Mutations in a Minibinder Directed at a Rhizobium Toxic Anion Resistance Protein

The target is a toxic anion resistance protein from Rhizobium, or possibly one domain of it. The binding site is largely helical, with some loop residues, and mixes nonpolar side chains with polar and charged ones.

Target sequence: MALGTNHSCPTPNDSEEQPAPAAAIDDDAIAALDMAARAPRMDNNILSSAPARDIRSSANELIEMLEEIDLRKMLRKQGPIGRFTGAAVEARLEFELASHRVADLFRQLSRTAQAGGRLRGILDRTRLELIDEQARLARVISDAKLLVSQSSGSDLALVARFERRLSNIMAMEAANTLTIQQIELSGSVLASLLDRFTDIETLLLPLWQRNALAIIHGEAITPRSSVVTAFLDAHRNLIGFLKKVGQE

Starting binder, 72 residues: MEEQIRAFIKFFKEQGNERYAELAEETLEFLESGKGNPSPEEEELIEQLIPVLSGLAIRSYYASQNRREDDN

Predicted structure:
């Protein structure tokens, strides 16, 4: 257990890491690097995994479902021939069922937004911790490099052990820098996604649903009716918003 | 992808790194919230979080290397 290594070993005092110009590389200097490199062990099998992205996006299904909603087709089927053949009822039912499926998909989005909010909080806290640790690692590396530069009288075996540990800490710093950058990228994507969910849930979807209900319950609707124009505008805005963020 | 995230959860829990395990668990929960109908944006987000988890695991790996080398 990574936390168990702290209570299994005496905790070296960080104030014992001294940047003394006359200090030689000895066992105390090596122990100081070991304290600075505290971290849990890693399972190498995790690093060897190459994830195949098997999750097939159904985001195009939502866009396709919205694009398959054809108000003009439904309106054309409301004439006398469509009423006689049953096509008018079928077209109206199809439009109403599509509206319910849209609502179901957005309920899933609400659950995703709640999980995204929690994830955003964790990413922000992790980022702040890594920034603090980056500053600490940078100081440790700088002090250690100075000590190596002053080590001409030190035991070569101790210097080699010290340099291997310094090399590992430098690798940790490089990974830490990259991870901070990845968190910033992920956080930016997540913030944009959460803002988009808010816009869809609070504005675009209610407008779309209100206009869809007006179509479903309306009588004598023509292609120039104001309710048709309102639905087509809300429909285009919702599709366009989804496509713009998804980048197709 | 879910399998890789579950592997990170197991790794971080075995190492006692509760903070990183929490991050991996929330990432999995986010993916599962969209299960069955994930958007392209949700897929992009998760794809960008995998390198974050990998970076944390790599950092932990190099930290542990110093302890192993003490045996010699």
């Amino acid at each position: 257990m990574a936390l168990g290594t702290n209570h299994s070993c005496p905790t070296p005092n960080d104030s014992e890491e001294q940047p003394a110009p006359a200090a030689a590389i000895d066992d105390d200097a090596i122990a100081a690097l070991d304290m600075a490199a505290r971290a849990p062990r890693m399972d190498n099998n995790i690093l060897s995994s190459a994830p195949a992205r098997d999750i097939r996006s159904s985001a195009n299904e939502l866009i396709e479902m919205l694009e398959e909603i054809d108000l003009r087709k439904m309106l054309r089927k409301q004439g006398p021939i469509g009423r006689f053949t049953g096509a008018a009822v079928e077209a109206r039912l199809e439009f109403e069922l599509a509206s319910h499926r849209v609502a179901d998909l957005f309920r899933q989005l609400s659950r995703t937004a709640q999980a995204g909010g929690r994830l955003r909080g964790i990413l922000d806290r992790t980022r702040l911790e890594l920034i603090d640790e980056q500053a600490r690692l940078a100081r440790v590396i700088s002090d250690a490099k100075l000590l190596v530069s002053q080590s001409s009288g030190s035991d070569l075996a101790l210097v080699a052990r010290f340099e291997r540990r310094l090399s590992n800490i430098m690798a940790m710093e490089a990974a830490n820098t990259l991870t901070i950058q990845q968190i910033e990228l992920s956080g930016s994507v997540l913030a944009s996604l959460l803002d988009r969910f808010t816009d869809i849930e609070t504005l675009l979807l209610p407008l779309w649903q209100r206009n869809a209900l007006a179509i479903i319950h309306g009588e004598a609707i023509t292609p120039r009716s104001s309710v048709v124009t309102a639905f087509l505008d809300a429909h285009r805005n919702l599709i366009g918003f989804l496509k713009k963020v998804g980048q197709e | 992808m879910e399998e890789q995230i579950r592997a990170f959860i197991k790794f971080f829990k075995e190492q006692g790194n509760e903070r990183y395990a929490e991050l991996a668990e929330e990432t999995l929960e986010f993916l599962e919230s969209g299960k069955g109908n994930p958007s392209p944006e949700e897929e992009e987000l998760i794809e960008q979080l995998i390198p974050v988890l990998s970076g944390l695991a790599i950092r932990s790996y190099y930290a542990s290397q110093n302890r192993r080398e003490d045996d010699n």

All structures and binding outcomes here come from computation, not experiment. Each mutant is made from, and compared with, the working design, meaning the best binder so far.

1. The predicted verdict on R59N/D70M is that binding worsens. In the starting binder, R59 on helix 3 forms a salt bridge with target E133 and a hydrogen bond with N176, while binder loop residue D70 pairs with target R165, close to the like-charged D34. The mutant cannot be placed reliably. Removing both charges plausibly costs both salt bridges, but neither mutation can be blamed alone.

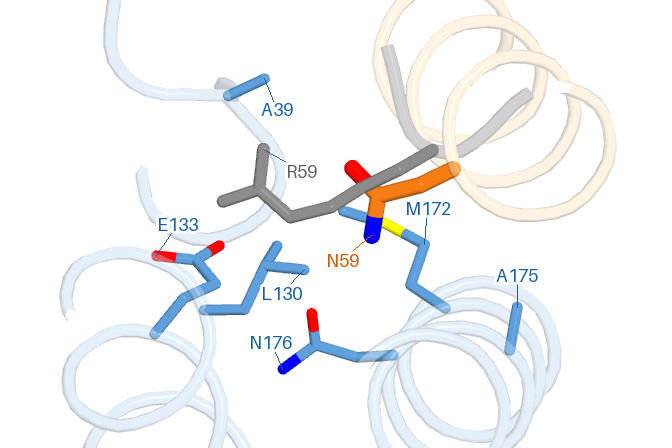
R59N, with the old side chain gray, the new one orange, and target residues including E133 and N176 blue. Throughout, dashed lines are the polar contacts of just the one model drawn; the description keeps to bonds found in a majority of the models.

2. Under L45K, interaction with the target is expected to be strongly disfavoured. Binder L45, on helix 3, rests against target S186, V189 and L190, and with lysine there no dependable binding arrangement emerges. This mostly nonpolar patch probably cannot compensate for stripping water from a charged group.

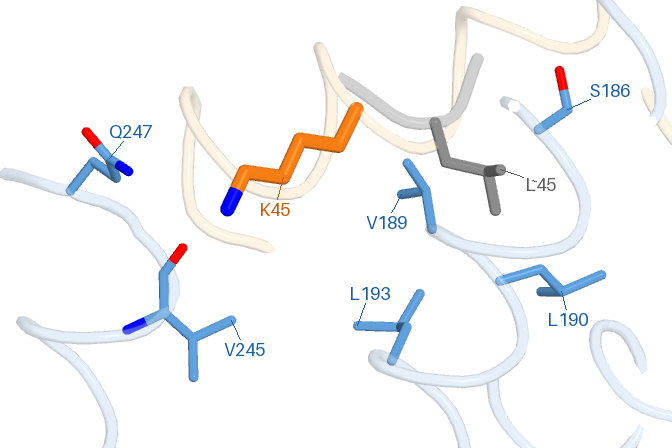
L45K, superimposed on the earlier pose, beside target S186, V189 and L190.

3. With V52A in place, predicted binding falls sharply. The valine, on binder helix 3, lies against target Q182 and I183, whereas the mutant's position on the target is uncertain. Alanine is also nonpolar, so the likely problem is lost volume: a methyl group cannot fill the same space.

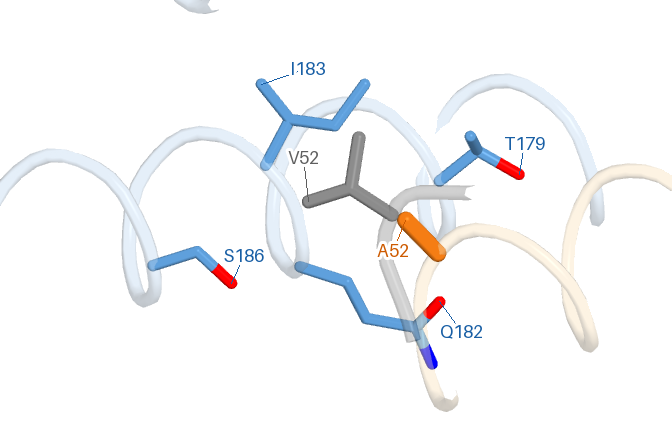
V52A with target T179, Q182, I183 and S186.

4. The F11A mutant roughly keeps its predicted affinity. Neither side chain at this helix 1 position engages the target consistently, which may explain the tolerance. Packing between binder E41 and target R196 disappears at little apparent cost. The starting binder remains the working design.

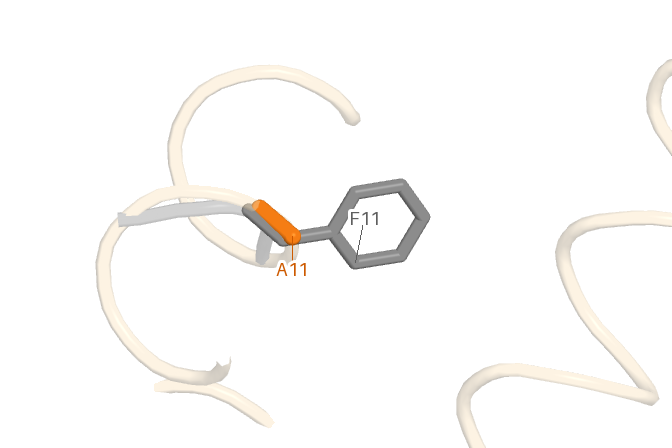
F11A, with the earlier binder superimposed on the new pose and no target residue near enough to draw.

5. The binder bearing I58T is predicted to hold the target far better, and becomes the working design. Isoleucine and threonine at this helix 3 position both only graze target A175. A smaller, more polar residue may suit a partly exposed position, but the contacts do not explain so large a gain.

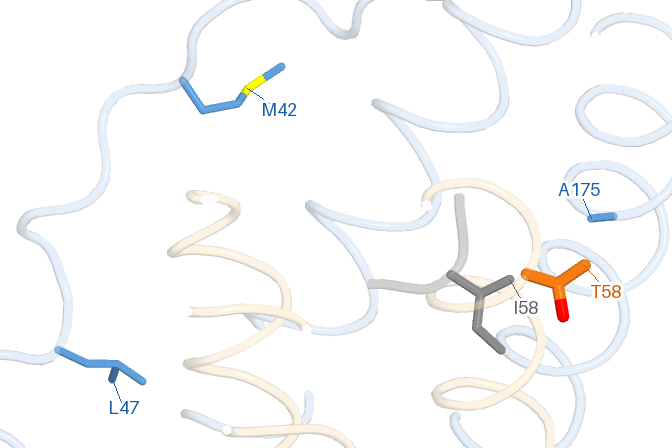
I58T with target M42, L47 and A175.

6. According to the model, L45D likely diminishes binding greatly. The leucine that covers target S186, V189 and L190 gives way to a short carboxylate, and the complex can no longer be modelled with confidence. Since lysine fares similarly, the patch appears to reject charge of either sign.

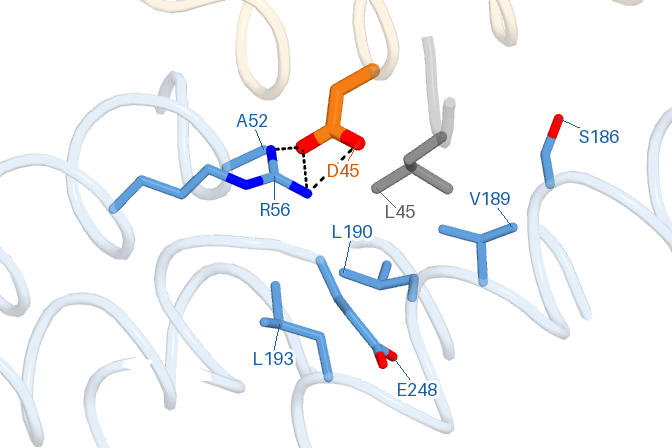
L45D among target residues including S186, V189 and L190.

7. The computed verdict on R19H/P38L is improved binding, and both mutations are carried forward. Binder R19, on helix 2, touches target M42 and forms a salt bridge with E129, but sits near the positive R125. Histidine instead lies against target R125 and hydrogen-bonds to T126, possibly relieving repulsion. In the binder's loop, P38 skims target R56, while L38 has no lasting partner. Binder Q48 gains a hydrogen bond to the target's S186 backbone, and binder L45 loses contact with target V189. This comparison cannot divide the credit.

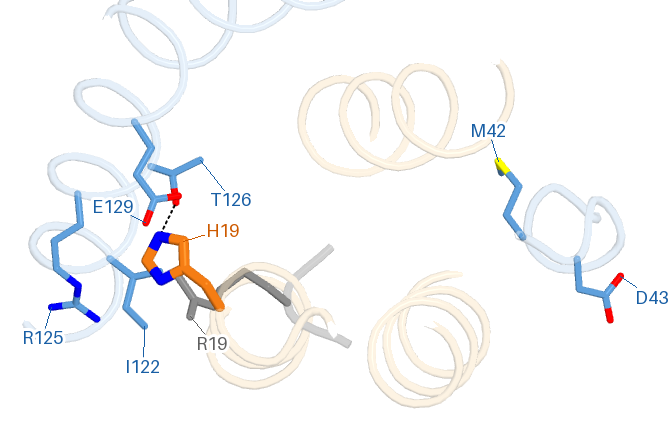
R19H among target residues including M42, R125, T126 and E129.

8. Under G34F, the modelled interaction is disfavoured. Glycine at this helix 2 position makes no persistent contact, while phenylalanine reaches target T112. Binder F30 gains packing with target L119 and L190, but binder E42 leaves target L193, and the binder's Q48 loses its hydrogen bond. The added bulk may seat the binder in a way that costs more than it returns.

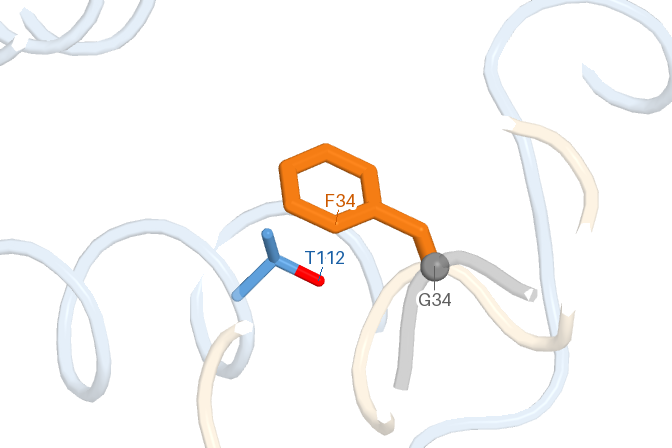
G34F beside target T112, with the earlier binder superimposed on the new pose.

9. With L38P in place, computed binding falls. Neither residue in this loop holds the target steadily, so the effect is presumably indirect, perhaps through proline's restricted backbone. Binder L45 regains target V189, but binder Q48 loses its bond to target S186 and binder R59 its packing against target E133. The reversion suggests that leucine contributes to the gain from R19H/P38L.

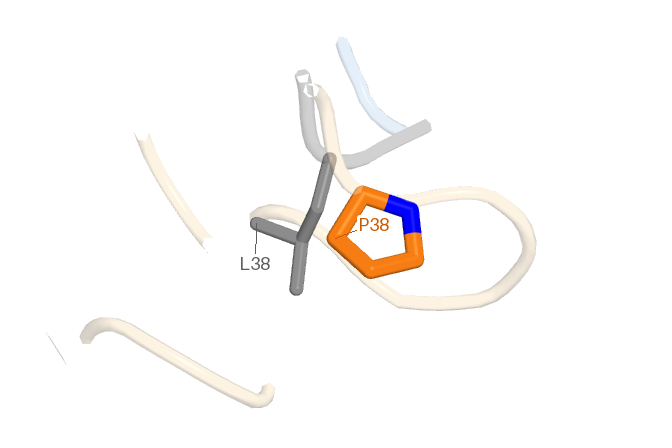
L38P, with the earlier binder superimposed on the new pose and no target residue within drawing range.

10. The G34L mutant loses predicted affinity. Like phenylalanine, leucine meets target T112 where glycine does not. Binder F30 and S33 gain contacts with target L119 and T112 respectively, while binder R59 loses packing against target E133. New local contacts again fail to improve the predicted interface as a whole.

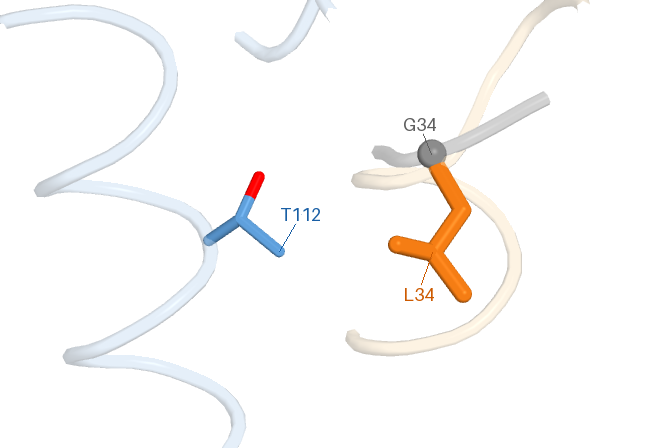
G34L beside target T112, with the earlier binder superimposed on the new pose.

11. The binder bearing Y20F is expected to hold the target less well than the working design. Tyrosine, on helix 2, brushes target T126, E129 and L130, and phenylalanine brushes only T126. Binder E26 loses its salt bridge to target R118 and its contact with I122, and the binder's Q48 hydrogen bond also goes. Removing the hydroxyl may therefore act through small adjustments elsewhere.

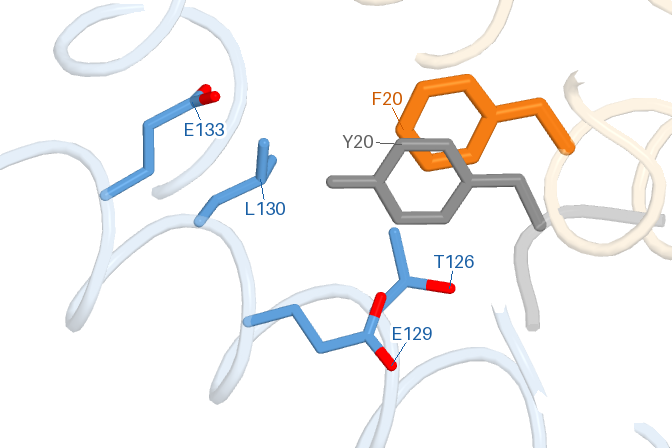
Y20F with target T126, E129, L130 and E133.

12. By the model's account, G34F/L38P likely enhances binding, and this mutant becomes the working design. Neither position previously had a stable partner. Now the binder shifts: F34 lightly meets target S58 and T112, and the backbone of binder P38 hydrogen-bonds to target N60. Binder S33 gains packing and a hydrogen bond with target R56, and binder F30 reaches target L119. Each mutation is unfavourable alone, so the benefit belongs to the pair, perhaps because together they settle this segment against the target's loop.

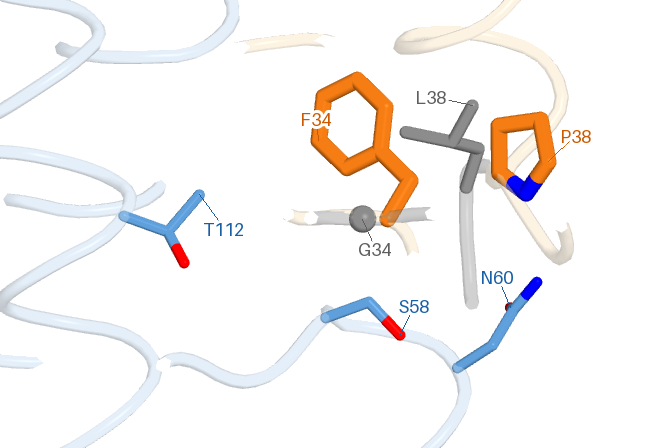
G34F/L38P with target S58, N60 and T112, the earlier binder superimposed on the new pose.

13. With L56Y in place, predicted binding falls steeply. Binder L56, on helix 3, nestles among target T126, L130 and T179, and the tyrosine mutant yields no trustworthy placement. A long, rigid ring with a polar tip is probably too much for a space that accommodates leucine.

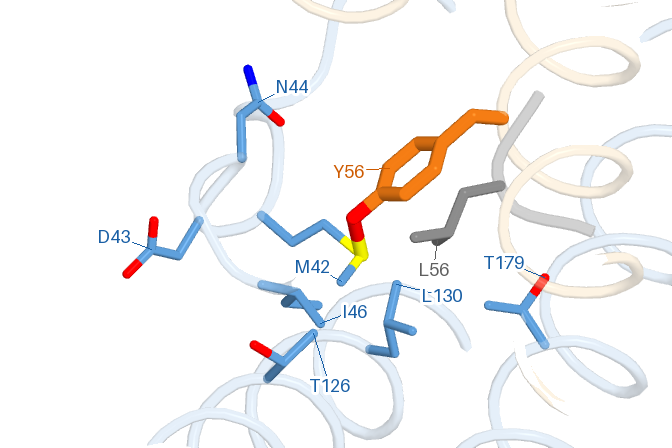
L56Y among target residues including T126, L130 and T179.

14. The F34L mutant loses computed affinity. Leucine keeps a marginal contact with target T112 but not with S58. Binder S33 loses its hydrogen bond to target R56, and binder L45 parts from target V189. Gains, including a backbone hydrogen bond from binder N37 to target S58, apparently do not compensate. The ring may matter more for positioning its neighbours than for its own contacts.

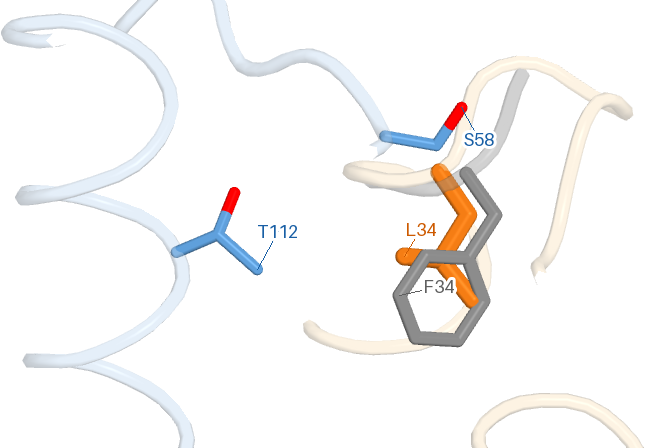
F34L with target S58 and T112.

15. The binder bearing Q48N/Y62I is predicted to hold the target more weakly than the working design. Both helix 3 positions keep their partners: N48 still meets target S186, and binder I62 adds target M172 to N168 and A171. Binder R59 and E69 gain polar contacts, while binder P38 loses its backbone bond to target N60. That loss may matter, but the contacts give no clear explanation, and neither mutation is isolated.

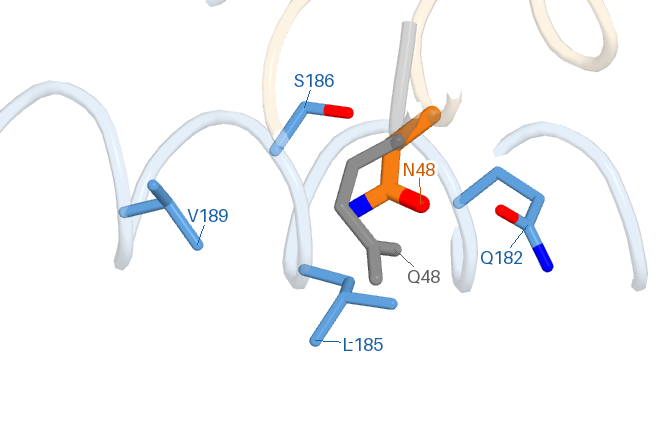
Q48N with target Q182, L185, S186 and V189.

16. In the model, Y20F now likely has little effect on binding, and it is not retained. Tyrosine's glancing contacts with target T126 and L130 become firmer packing against T126, with no losses elsewhere. The contrast with mutant 11 suggests that the hydroxyl's value depends on how the binder is seated.

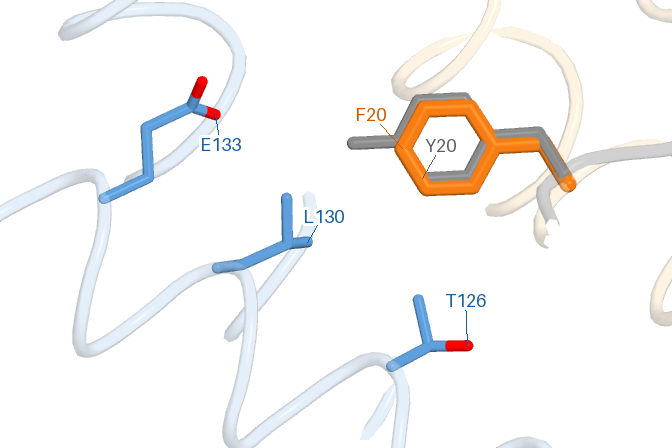
Y20F with target T126, L130 and E133.

17. The predicted verdict on L45T is much worsened binding. Of leucine's target partners, S186, V189 and L190, threonine retains only L190. Hydrogen bonds from binder S33 to target R56, and from the binder's N37 and P38 backbone to target N60, also vanish, although some contacts form elsewhere. Together with lysine and aspartate, this implies that the position needs nonpolar bulk and that being uncharged is not enough.

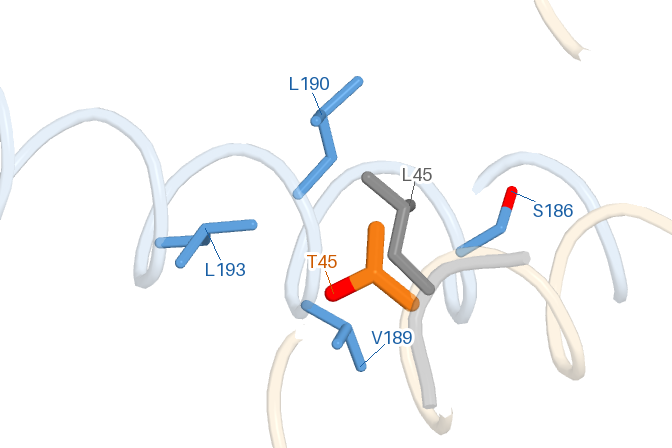
L45T with target S186, V189, L190 and L193.

18. Under L23I/Y62N, the interaction is expected to be heavily disfavoured. On helix 2, binder residue 23 keeps target I122 but exchanges L123 for T126. On helix 3, binder residue 62 trades target N168 and A171 for M172. Binder F30 and S33 also lose target T112 and R56 respectively. Altered branching, the missing aromatic ring, or both could spoil the fit.

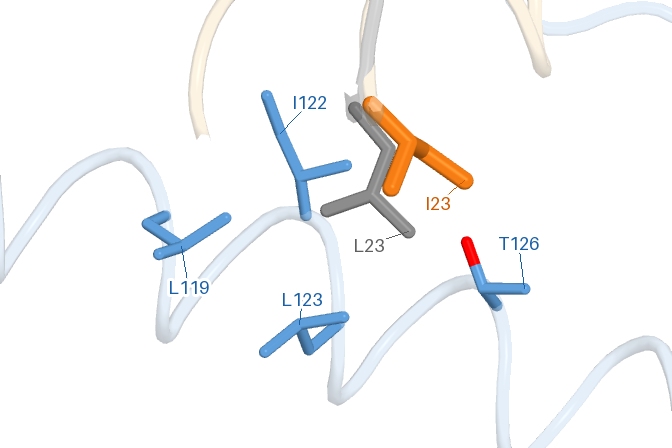
L23I with target L119, I122, L123 and T126.

The best design overall is mutant 12, which differs from the start by R19H/G34F/I58T, with proline again at position 38. It is predicted to bind far better than the starting binder, and its interface is modelled with confidence.

Final sequence: MEEQIRAFIKFFKEQGNEHYAELAEETLEFLESFKGNPSPEEEELIEQLIPVLSGLATRSYYASQNRREDDN

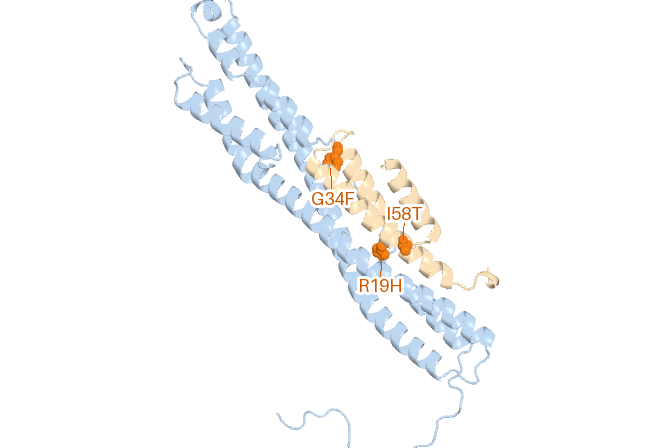
The whole final complex, with the target pale blue, the binder pale orange, and the side chains of R19H/G34F/I58T as orange spheres.

The predictions favour a binder whose helix 3 presents well-fitted aliphatic side chains: L45 against target S186, V189 and L190, V52 against target Q182 and I183, and L56 against target T126, L130 and T179. On helix 2, binder L23 and F30 extend this surface over the target helix from T112 to L123. Salt bridges border it, joining binder E26 and E29 to target R118, binder E41 to target R196, and binder R59 to target E133. Binder L23, Q48, R59 and Y62 seem worth keeping, although they are changed only in double mutants.

At the margins, the predictions favour threonine at binder position 58, and F34 together with P38. Histidine at 19 accompanies these, though its separate value is unknown. The changes to avoid in the binder are a charged or small polar residue at 45, a smaller side chain at 52, a large aromatic at 56, and bulk at 34 without proline at 38.